# Reading a minibinder's interface with a DUF4123 protein

The target is a DUF4123 domain-containing protein from Pseudomonadota: MNWREHLRTRLQDIRPESVCALDAAAAQLAGDVLPGTPVRPPDPLPDSPCALALGIDALNGLDAAQAEHLISRTRLYLAPRILLAVPSGCVLDEATFRALGFSLSATDAAAGLRIHYYDLDTYKTVPDWLNARFWANPERWEP

The starting minibinder has 65 residues: SEEEWERLSKRFLIESISFLIRQIFEDPGTVKNGIKAIKKMSLDELEELFKIYQYGFWKLEDEAN

A model of the two together, with the target as the first chain:
């Protein structure tokens, strides 16, 4: 599997309205595949999230705390959808990516990369009454 | 194992939701009670709550701007 072609296909399928590029390689790929789509850096933190965050080299050289911080920051501030290239030498194992809500999208053994995908919308859809209870009146979820 | 994955998933979700609770709510008592309550939730409940609070947080940020 060619990781670059896979990311191209995923970006074209998702057709995000904006991209947060976590590194320079991601910015270049997003610009090539999605001309006319806004591409923004992860710093400074935006006032509102992008539709998708893309990372190609973002995990390279990070220790476990740094990698978890990057992923958490991206999930919490930058985008509801994430495409992330994970090198074979990454300190975070597959079980950790799964626990962080990612699924394996592709493997490129020749390049030593796995592509992981996160989509907040694949979490279970909540009933309207649960939204109203927790969102509109936080005191009601107290024991 | 499946049990280890579930425990790790809950841990990450509780950490994320705890962060979101502190961003969304100003009252310390509300925050403390919220964090206490989520530690008792099932994985399915945590996943639902995370989706609610994450989109809610972004909606509040958008309205503030």
């Amino acid at each position: 599997m060619n990781w670059r072609e896979h990311l191209r296909t995923r970006l074209q399928d998702i057709r995000p309205e904006s991209v947060c590029a976590l590194d320079a390689a991601a910015a270049q790929l997003a610009g090539d595949v999605l001309p006319g789509t806004p591409v923004r850096p992860p710093d400074p933190l935006p006032d509102s999230p992008c539709a998708l965050a893309l990372g190609i080299d973002a995990l390279n050289g990070l220790d476990a705390a740094q990698a978890e911080h990057l992923i958490s920051r991206t999930r919490l501030y930058l985008a509801p959808r994430i495409l992330l290239a994970v090198p074979s030498g990454c300190v975070l194992d597959e079980a950790t990516f799964r626990a962080l809500g990612f699924s394996l999208s592709a493997t490129d053994a020749a390049a030593g990369l796995r592509i992981h995908y996160y989509d907040l919308d694949t979490y279970k859809t909540v009933p309207d009454w649960l939204n109203a209870r927790f969102w509109a009146n936080p005191e009601r979820w107290e024991p | 194992s499946e049990e280890e994955w579930e425990r790790l998933s809950k841990r990450f979700l509780i950490e994320s939701i705890s962060f979101l609770i502190r961003q969304i709510f100003e009252d310390p008592g509300t925050v403390k009670n919220g964090i206490k309550a989520i530690k008792k939730m099932s994985l399915d409940e945590l996943e639902e709550l995370f989706k609610i609070y994450q989109y809610g947080f972004w909606k509040l940020e958008d309205e503030a701007n």

Binder helix 1 lies against target helices bearing E68, R75, L76, T96, A99 and L100. Binder helix 3 runs past target L120 to V126 and reaches target P49 and P80, while the binder's middle meets the target's tail around W135 and W141. All structures and outcomes here are computed predictions, plausible but untested by experiment.

Each step mutates the reference, meaning the best design so far, and is compared with it. Residues belong to the binder unless labelled as the target's.

## The target's aromatic tail

Step 1. I52, in helix 3, rests against target V126 and L130. Is I52V an upgrade over the reference for binding?

Result: No, the model calls it a sideways move, and the reference stays. V52 keeps target V126 and trades target L130 for W135, so a smaller branched side chain seems adequate here.

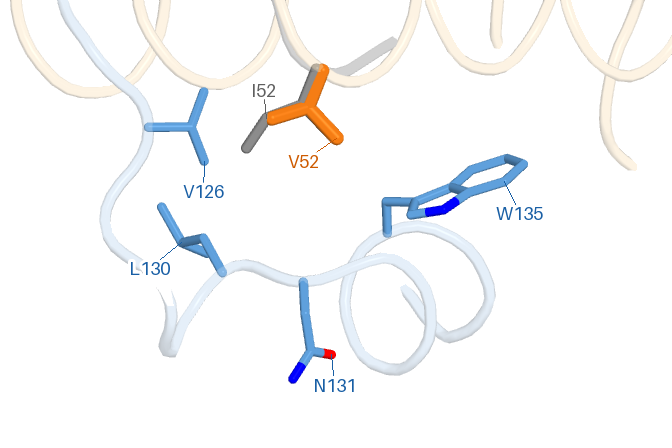
I52V beside target V126, L130, N131 and W135, with the old side chain gray, the new one orange and target residues blue. Here and below, any dashes link polar atoms that lie close in one sampled model; the text goes by what most predictions agree on, which may be fewer bonds.

Step 2. F25, in a loop, lies against target P138 and W141, and G56 in helix 3 grazes target W135. F25V+G56F: keep or toss?

Result: Toss; predicted binding worsens. The model cannot place this variant reliably. Valine may cover the target's rings poorly, or phenylalanine may not fit where glycine sat.

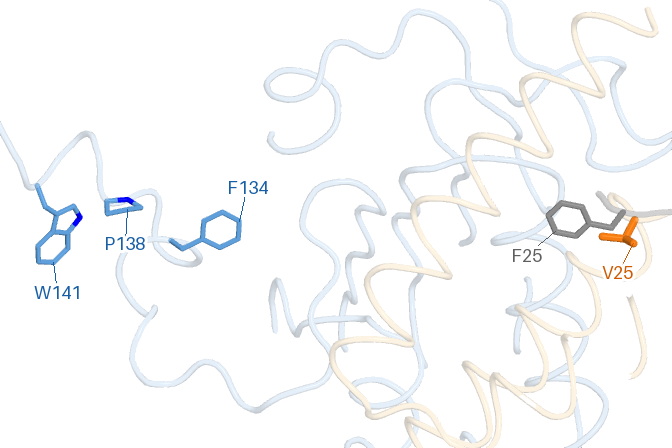
F25V near target F134, P138 and W141.

## Helix 1 and the target's helical face

Step 3. F12, in helix 1, nestles among target E68, T96, A99 and L100. What happens to affinity when F12W is introduced?

Result: Predicted affinity falls sharply, and no dependable binding arrangement emerges. Both side chains are aromatic, so the likely trouble is that tryptophan's double ring is too bulky for this spot.

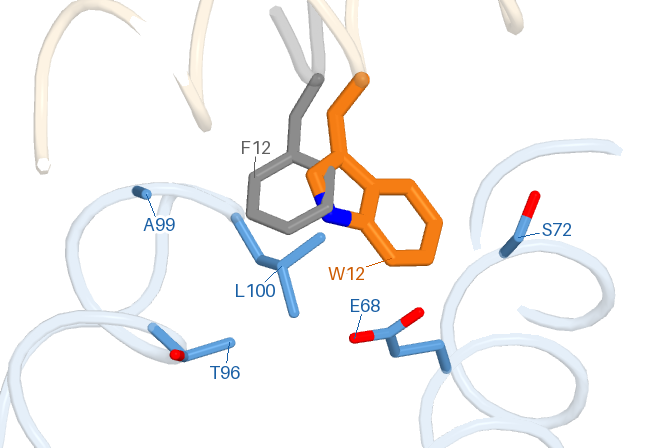
F12W among target E68, T96, A99 and L100.

Step 4. On the same helix, S9 touches target A99 and S16 hydrogen-bonds to target R75. Suppose someone swaps in S9A+S16D. Would that be an upgrade?

Result: Yes, a predicted upgrade, and this becomes the reference. A9 still touches target A99. D16 forms a salt bridge with target R75, hydrogen-bonds to target S72 and meets target L76, which F50 now reaches too. Pairing a carboxylate with arginine is a plausible source of the gain, although neither mutation is tested alone.

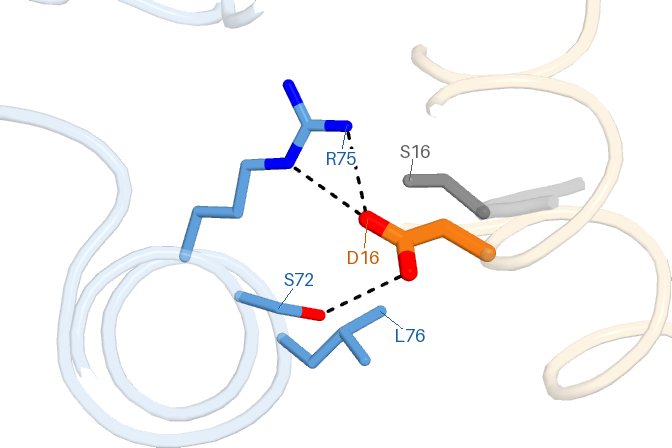
S16D with target S72, R75 and L76.

## Helices 2 and 3

Step 5. G34, in helix 2, only skims target W141. Where does G34M land relative to the reference?

Result: On par in the prediction, so it is not carried forward. M34 reaches target P138 and W141. Elsewhere R11 gains a salt bridge to target E68, while K51 loses a hydrogen bond to the backbone of target D121. New contacts need not add up to a better design.

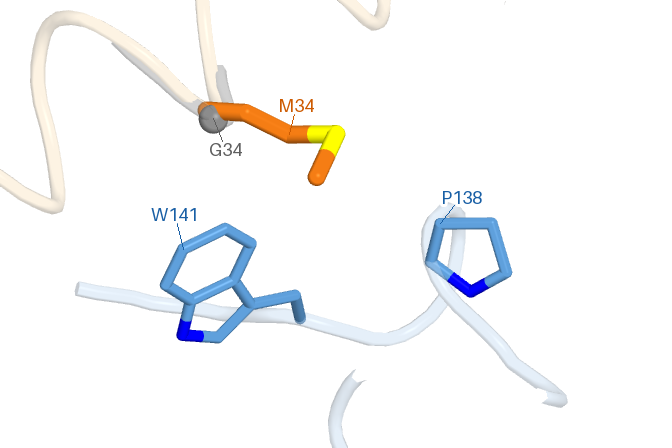
G34M beside target P138 and W141.

Step 6. In helix 3, Y55 touches target L120 and hydrogen-bonds to target D121. W58 sits among target P49, L76, Y77, A79 and P80, hydrogen-bonding to that leucine's backbone. Could you judge whether Y55K+W58R makes a better or a worse binder?

Result: A far worse binder, by the model's estimate, with no trustworthy placement. Flexible, charged chains probably substitute poorly for aromatic rings on this largely nonpolar surface, though the blame cannot be divided.

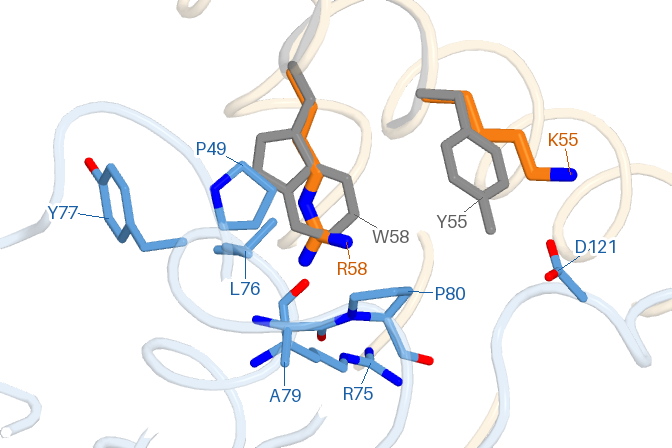
Y55K+W58R laid onto the reference pose, near target P49, L76, P80 and D121.

Step 7. Also in helix 3, F50 contacts target R75, L76, L120 and Y123, while I52 now lies against target N131 and W135. Is F50W+I52M an upgrade over the reference?

Result: No, it is a predicted downgrade. W50 adds a hydrogen bond to target Y118 but leaves target L120, M52 finds no stable partner, and E48 loses target V126. The lost packing may outweigh both the new bond and a salt bridge gained between R11 and target E68.

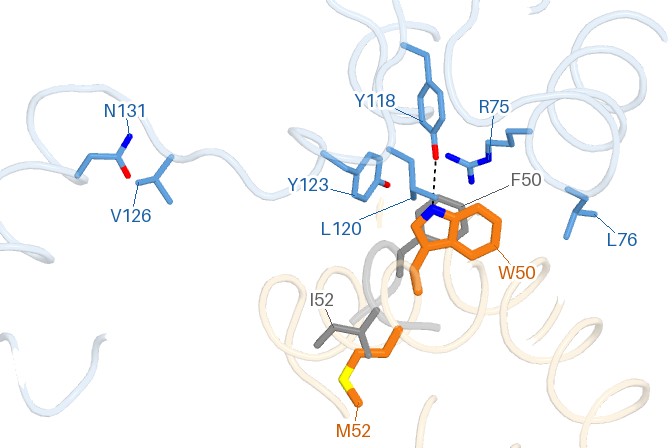
F50W+I52M with target L76, Y118, L120, Y123 and N131.

## Around target E68, A99 and K124

Step 8. Back in helix 1, W5 leans on target R98 and A99, and F12 occupies its niche beside target E68. W5Q+F12R: keep or toss?

Result: Toss; modelled binding worsens. Q5 hydrogen-bonds to target D93 and touches target A95. R12 forms a salt bridge with target E68, hydrogen-bonds to target S72 and retains target L100. Yet positions 5, 8 and 12 all let go of target A99, suggesting that the polar gains do not repay the lost nonpolar cover.

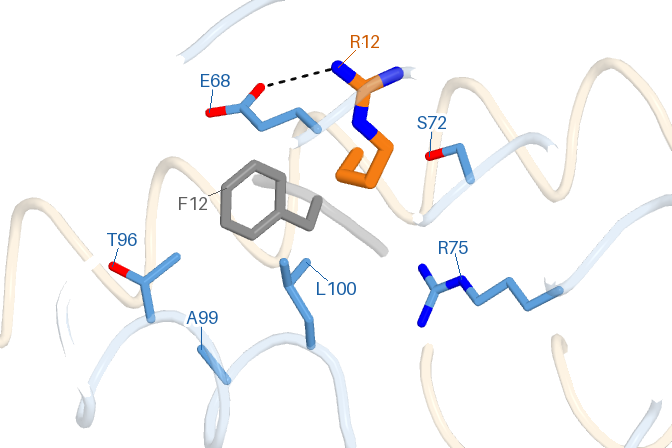
F12R among target E68, S72, A99 and L100.

Step 9. F12 covers target T96, A99 and L100 next to target E68, and F57 in helix 3 touches target Y77. What happens to affinity with F12D+F57Y?

Result: Computed affinity falls steeply, and the model settles on no convincing complex. Aspartate removes the ring and would put negative charge near target E68. That is a likely cause, but F57Y may contribute.

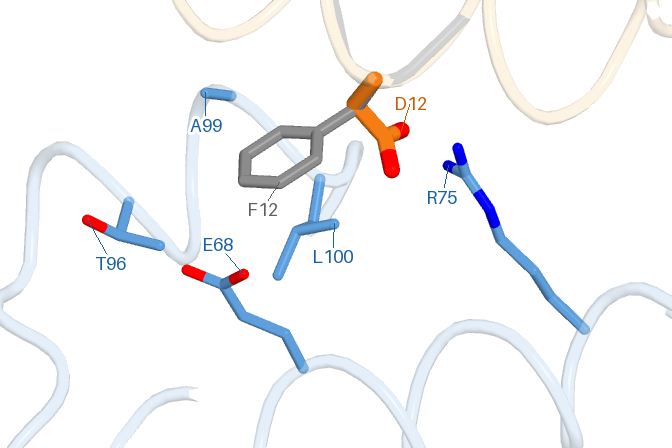
F12D laid onto the reference pose, near target E68, T96, A99 and L100.

Step 10. E48, in helix 3, lies against target loop residues K124 and V126. Suppose we swap in E48K. Would binding benefit?

Result: No, a large downgrade is predicted, leaving the binder's position uncertain. Reversing the charge beside target K124 probably turns attraction into repulsion, even though the reference shows no salt bridge between them.

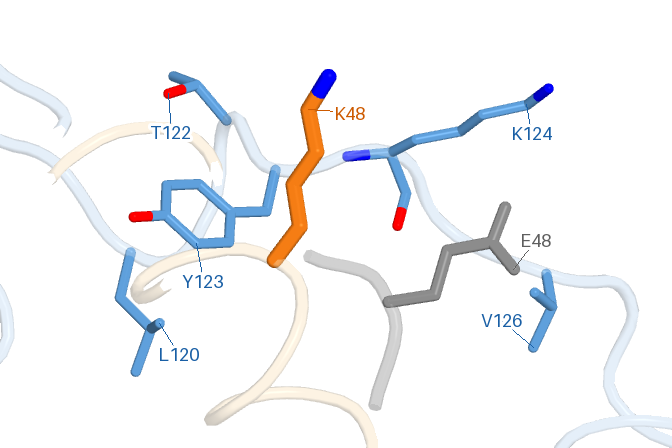
E48K laid onto the reference pose, beside target Y123, K124 and V126.

Step 11. K51, in helix 3, runs along target L120, D121 and Y123, hydrogen-bonding to target T125 and the backbone of target D121 and Y123. F12 still sits between target E68 and L100. Where does F12E+K51I land relative to the reference?

Result: Below it, the model predicts. E12 keeps target L100 but brings a like charge close to target E68. I51 touches target L120, Y123, K124 and V126 without lysine's hydrogen bonds, and D16 loses its bond to target S72. Either mutation could explain the decline.

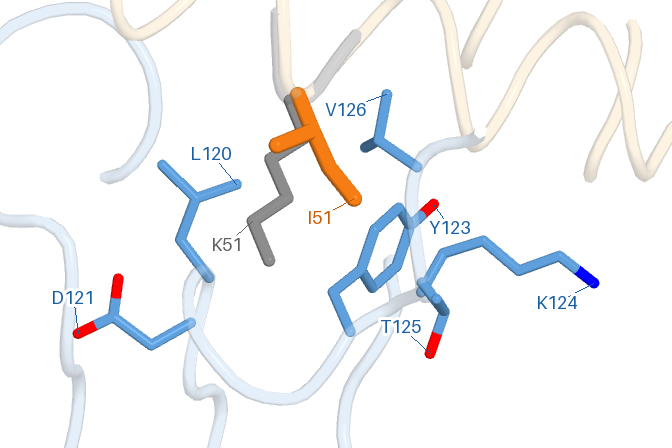
K51I alongside target L120, D121, Y123 and T125.

Step 12. In helix 1, R11 just brushes target E68, and L13 has only glancing contact with target R75 and Y123. Would you say R11F+L13R makes a better or a worse binder?

Result: A much worse binder is expected, with no reliable docking. Arginine at 13 might repel target R75, and phenylalanine at 11 forfeits any charge pairing with target E68, but such faint original contacts leave the cause open.

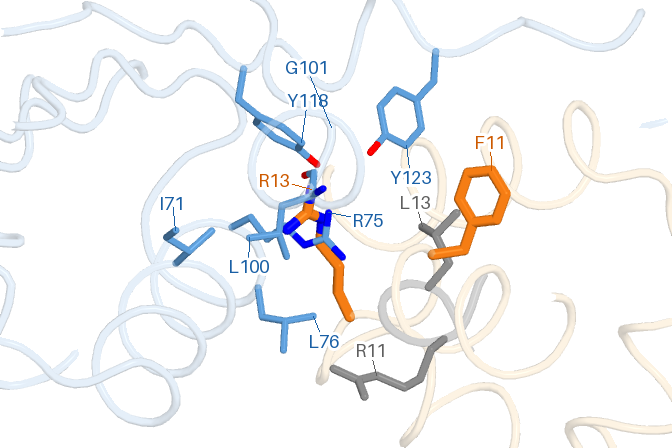
R11F+L13R laid onto the reference pose, near target R75, L100, Y118 and Y123.

Step 13. A9 faces target A99 from helix 1. Is A9M an upgrade for binding?

Result: No, it is a downgrade in the model. M9 touches the same target alanine and finds no further partner. E2 loses its salt bridge to target R98, while R11 and D44 gain bridges to target E68 and K124, respectively. The extra bulk may nudge the helix, but the contacts do not clearly explain the loss.

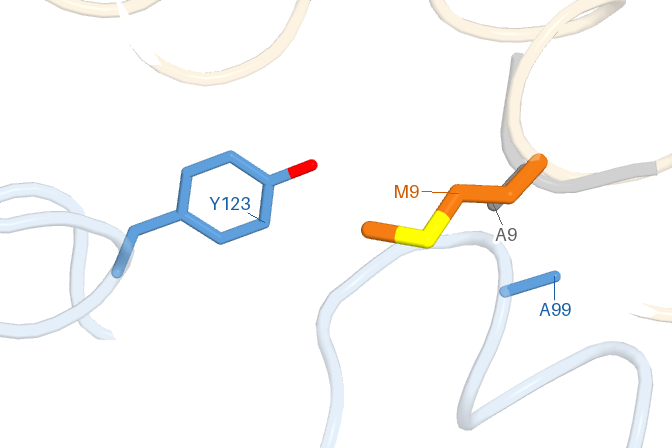
A9M near target A99 and Y123.

## Helix 3 beside target L76 and Y77

Step 14. Q54, in helix 3, sits between target L76 and L120 and hydrogen-bonds to the former's backbone. W5 rests on target R98 and A99. W5Y+Q54L: keep or toss?

Result: Keep; predicted binding improves greatly, and this becomes the reference. Y5 and L54 retain their predecessors' packing partners, although L54 gives up the hydrogen bond. Elsewhere R11 pairs with target E68 and E47 bonds to the backbone of target K124, while K51 loses its backbone bond to target D121. Leucine plausibly suits a space between leucines better than a polar amide does, but its share cannot be separated from that of W5Y.

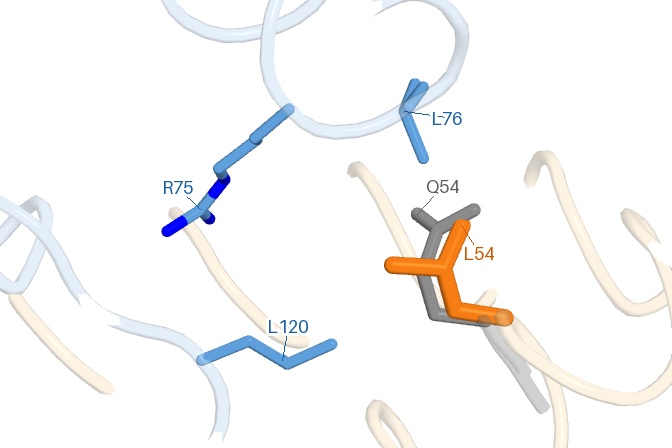
Q54L with target R75, L76 and L120.

Step 15. E61, late in helix 3, scarcely reaches target D47. What happens to affinity when E61R is introduced?

Result: Predicted affinity rises, and the reference takes on this mutation. R61 hydrogen-bonds to the backbone of target P46 and lies against target Y77. N65 gains a hydrogen bond to target D47 and K40 meets target P143, though W58 loses its packing against target L76. Arginine probably helps through its reach and by replacing a negative charge near an acidic loop residue.

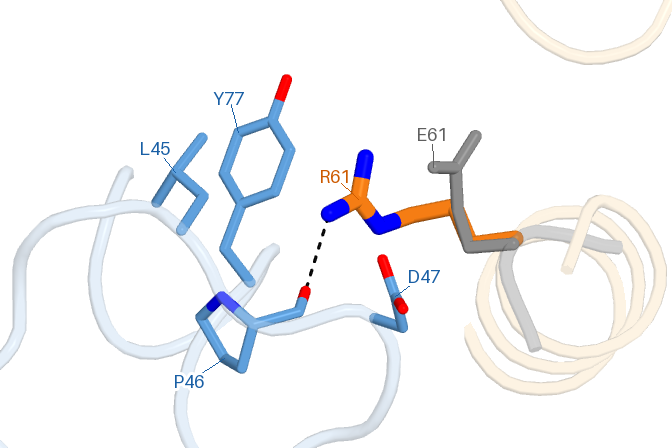
E61R with target L45, P46, D47 and Y77.

Step 16. D44, early in helix 3, touches target K124. W58 contacts target P49, A79, P80 and L120 and still bonds to the backbone of target L76. Suppose someone swaps in D44Q+W58I. Would that be an upgrade?

Result: No, the prediction is a severe downgrade. Q44 still touches target K124, but I58 retains only target P49. E47 and N65 also lose hydrogen bonds to the target. Isoleucine lacks tryptophan's broad ring and its NH donor, a likely explanation that agrees with step 6, although neither step changes W58 alone.

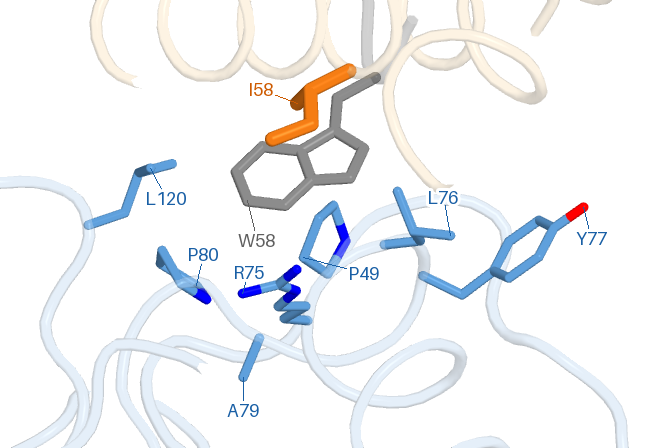
W58I among target P49, L76, A79, P80 and L120.

## The interface as a whole

The best design is that of step 15, carrying W5Y+S9A+S16D+Q54L+E61R. It is predicted to bind far better than the start, with a confidently modelled interface.

Its sequence is: SEEEYERLAKRFLIEDISFLIRQIFEDPGTVKNGIKAIKKMSLDELEELFKIYLYGFWKLRDEAN

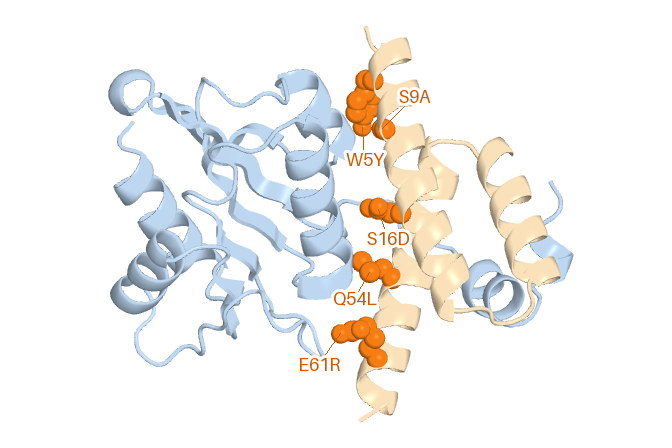
The final complex, with the target pale blue, the binder pale orange and side chains that differ from the start as orange spheres.

So what does this target want? On helix 1, the predictions favor phenylalanine at 12 against target T96, A99 and L100, a small residue at 9, and aspartate at 16 facing target R75. An aromatic residue at 5 covers target R98 and A99.

On helix 3, they favor nonpolar F50 and L54 against target L76 and L120, with Y55 and W58 supplying both rings and hydrogen bonds. The preferred charges complement their neighbors: glutamate at 48 near target K124, and arginine at 61 near target D47. Position 52 accepts isoleucine or valine. The preferences at 9, 12, 48 and 61 have support from single mutations, whereas those at 5, 16, 50, 54, 55 and 58 rest on paired changes and are less certain.

The predictions argue against methionine at 9, tryptophan at 12 and lysine at 48. More tentatively, they disfavor a charge at 12, arginine at 13, and giving up the rings at 25, 55 or 58. Overall, they favor preserving the nonpolar packing and placing complementary charges around it.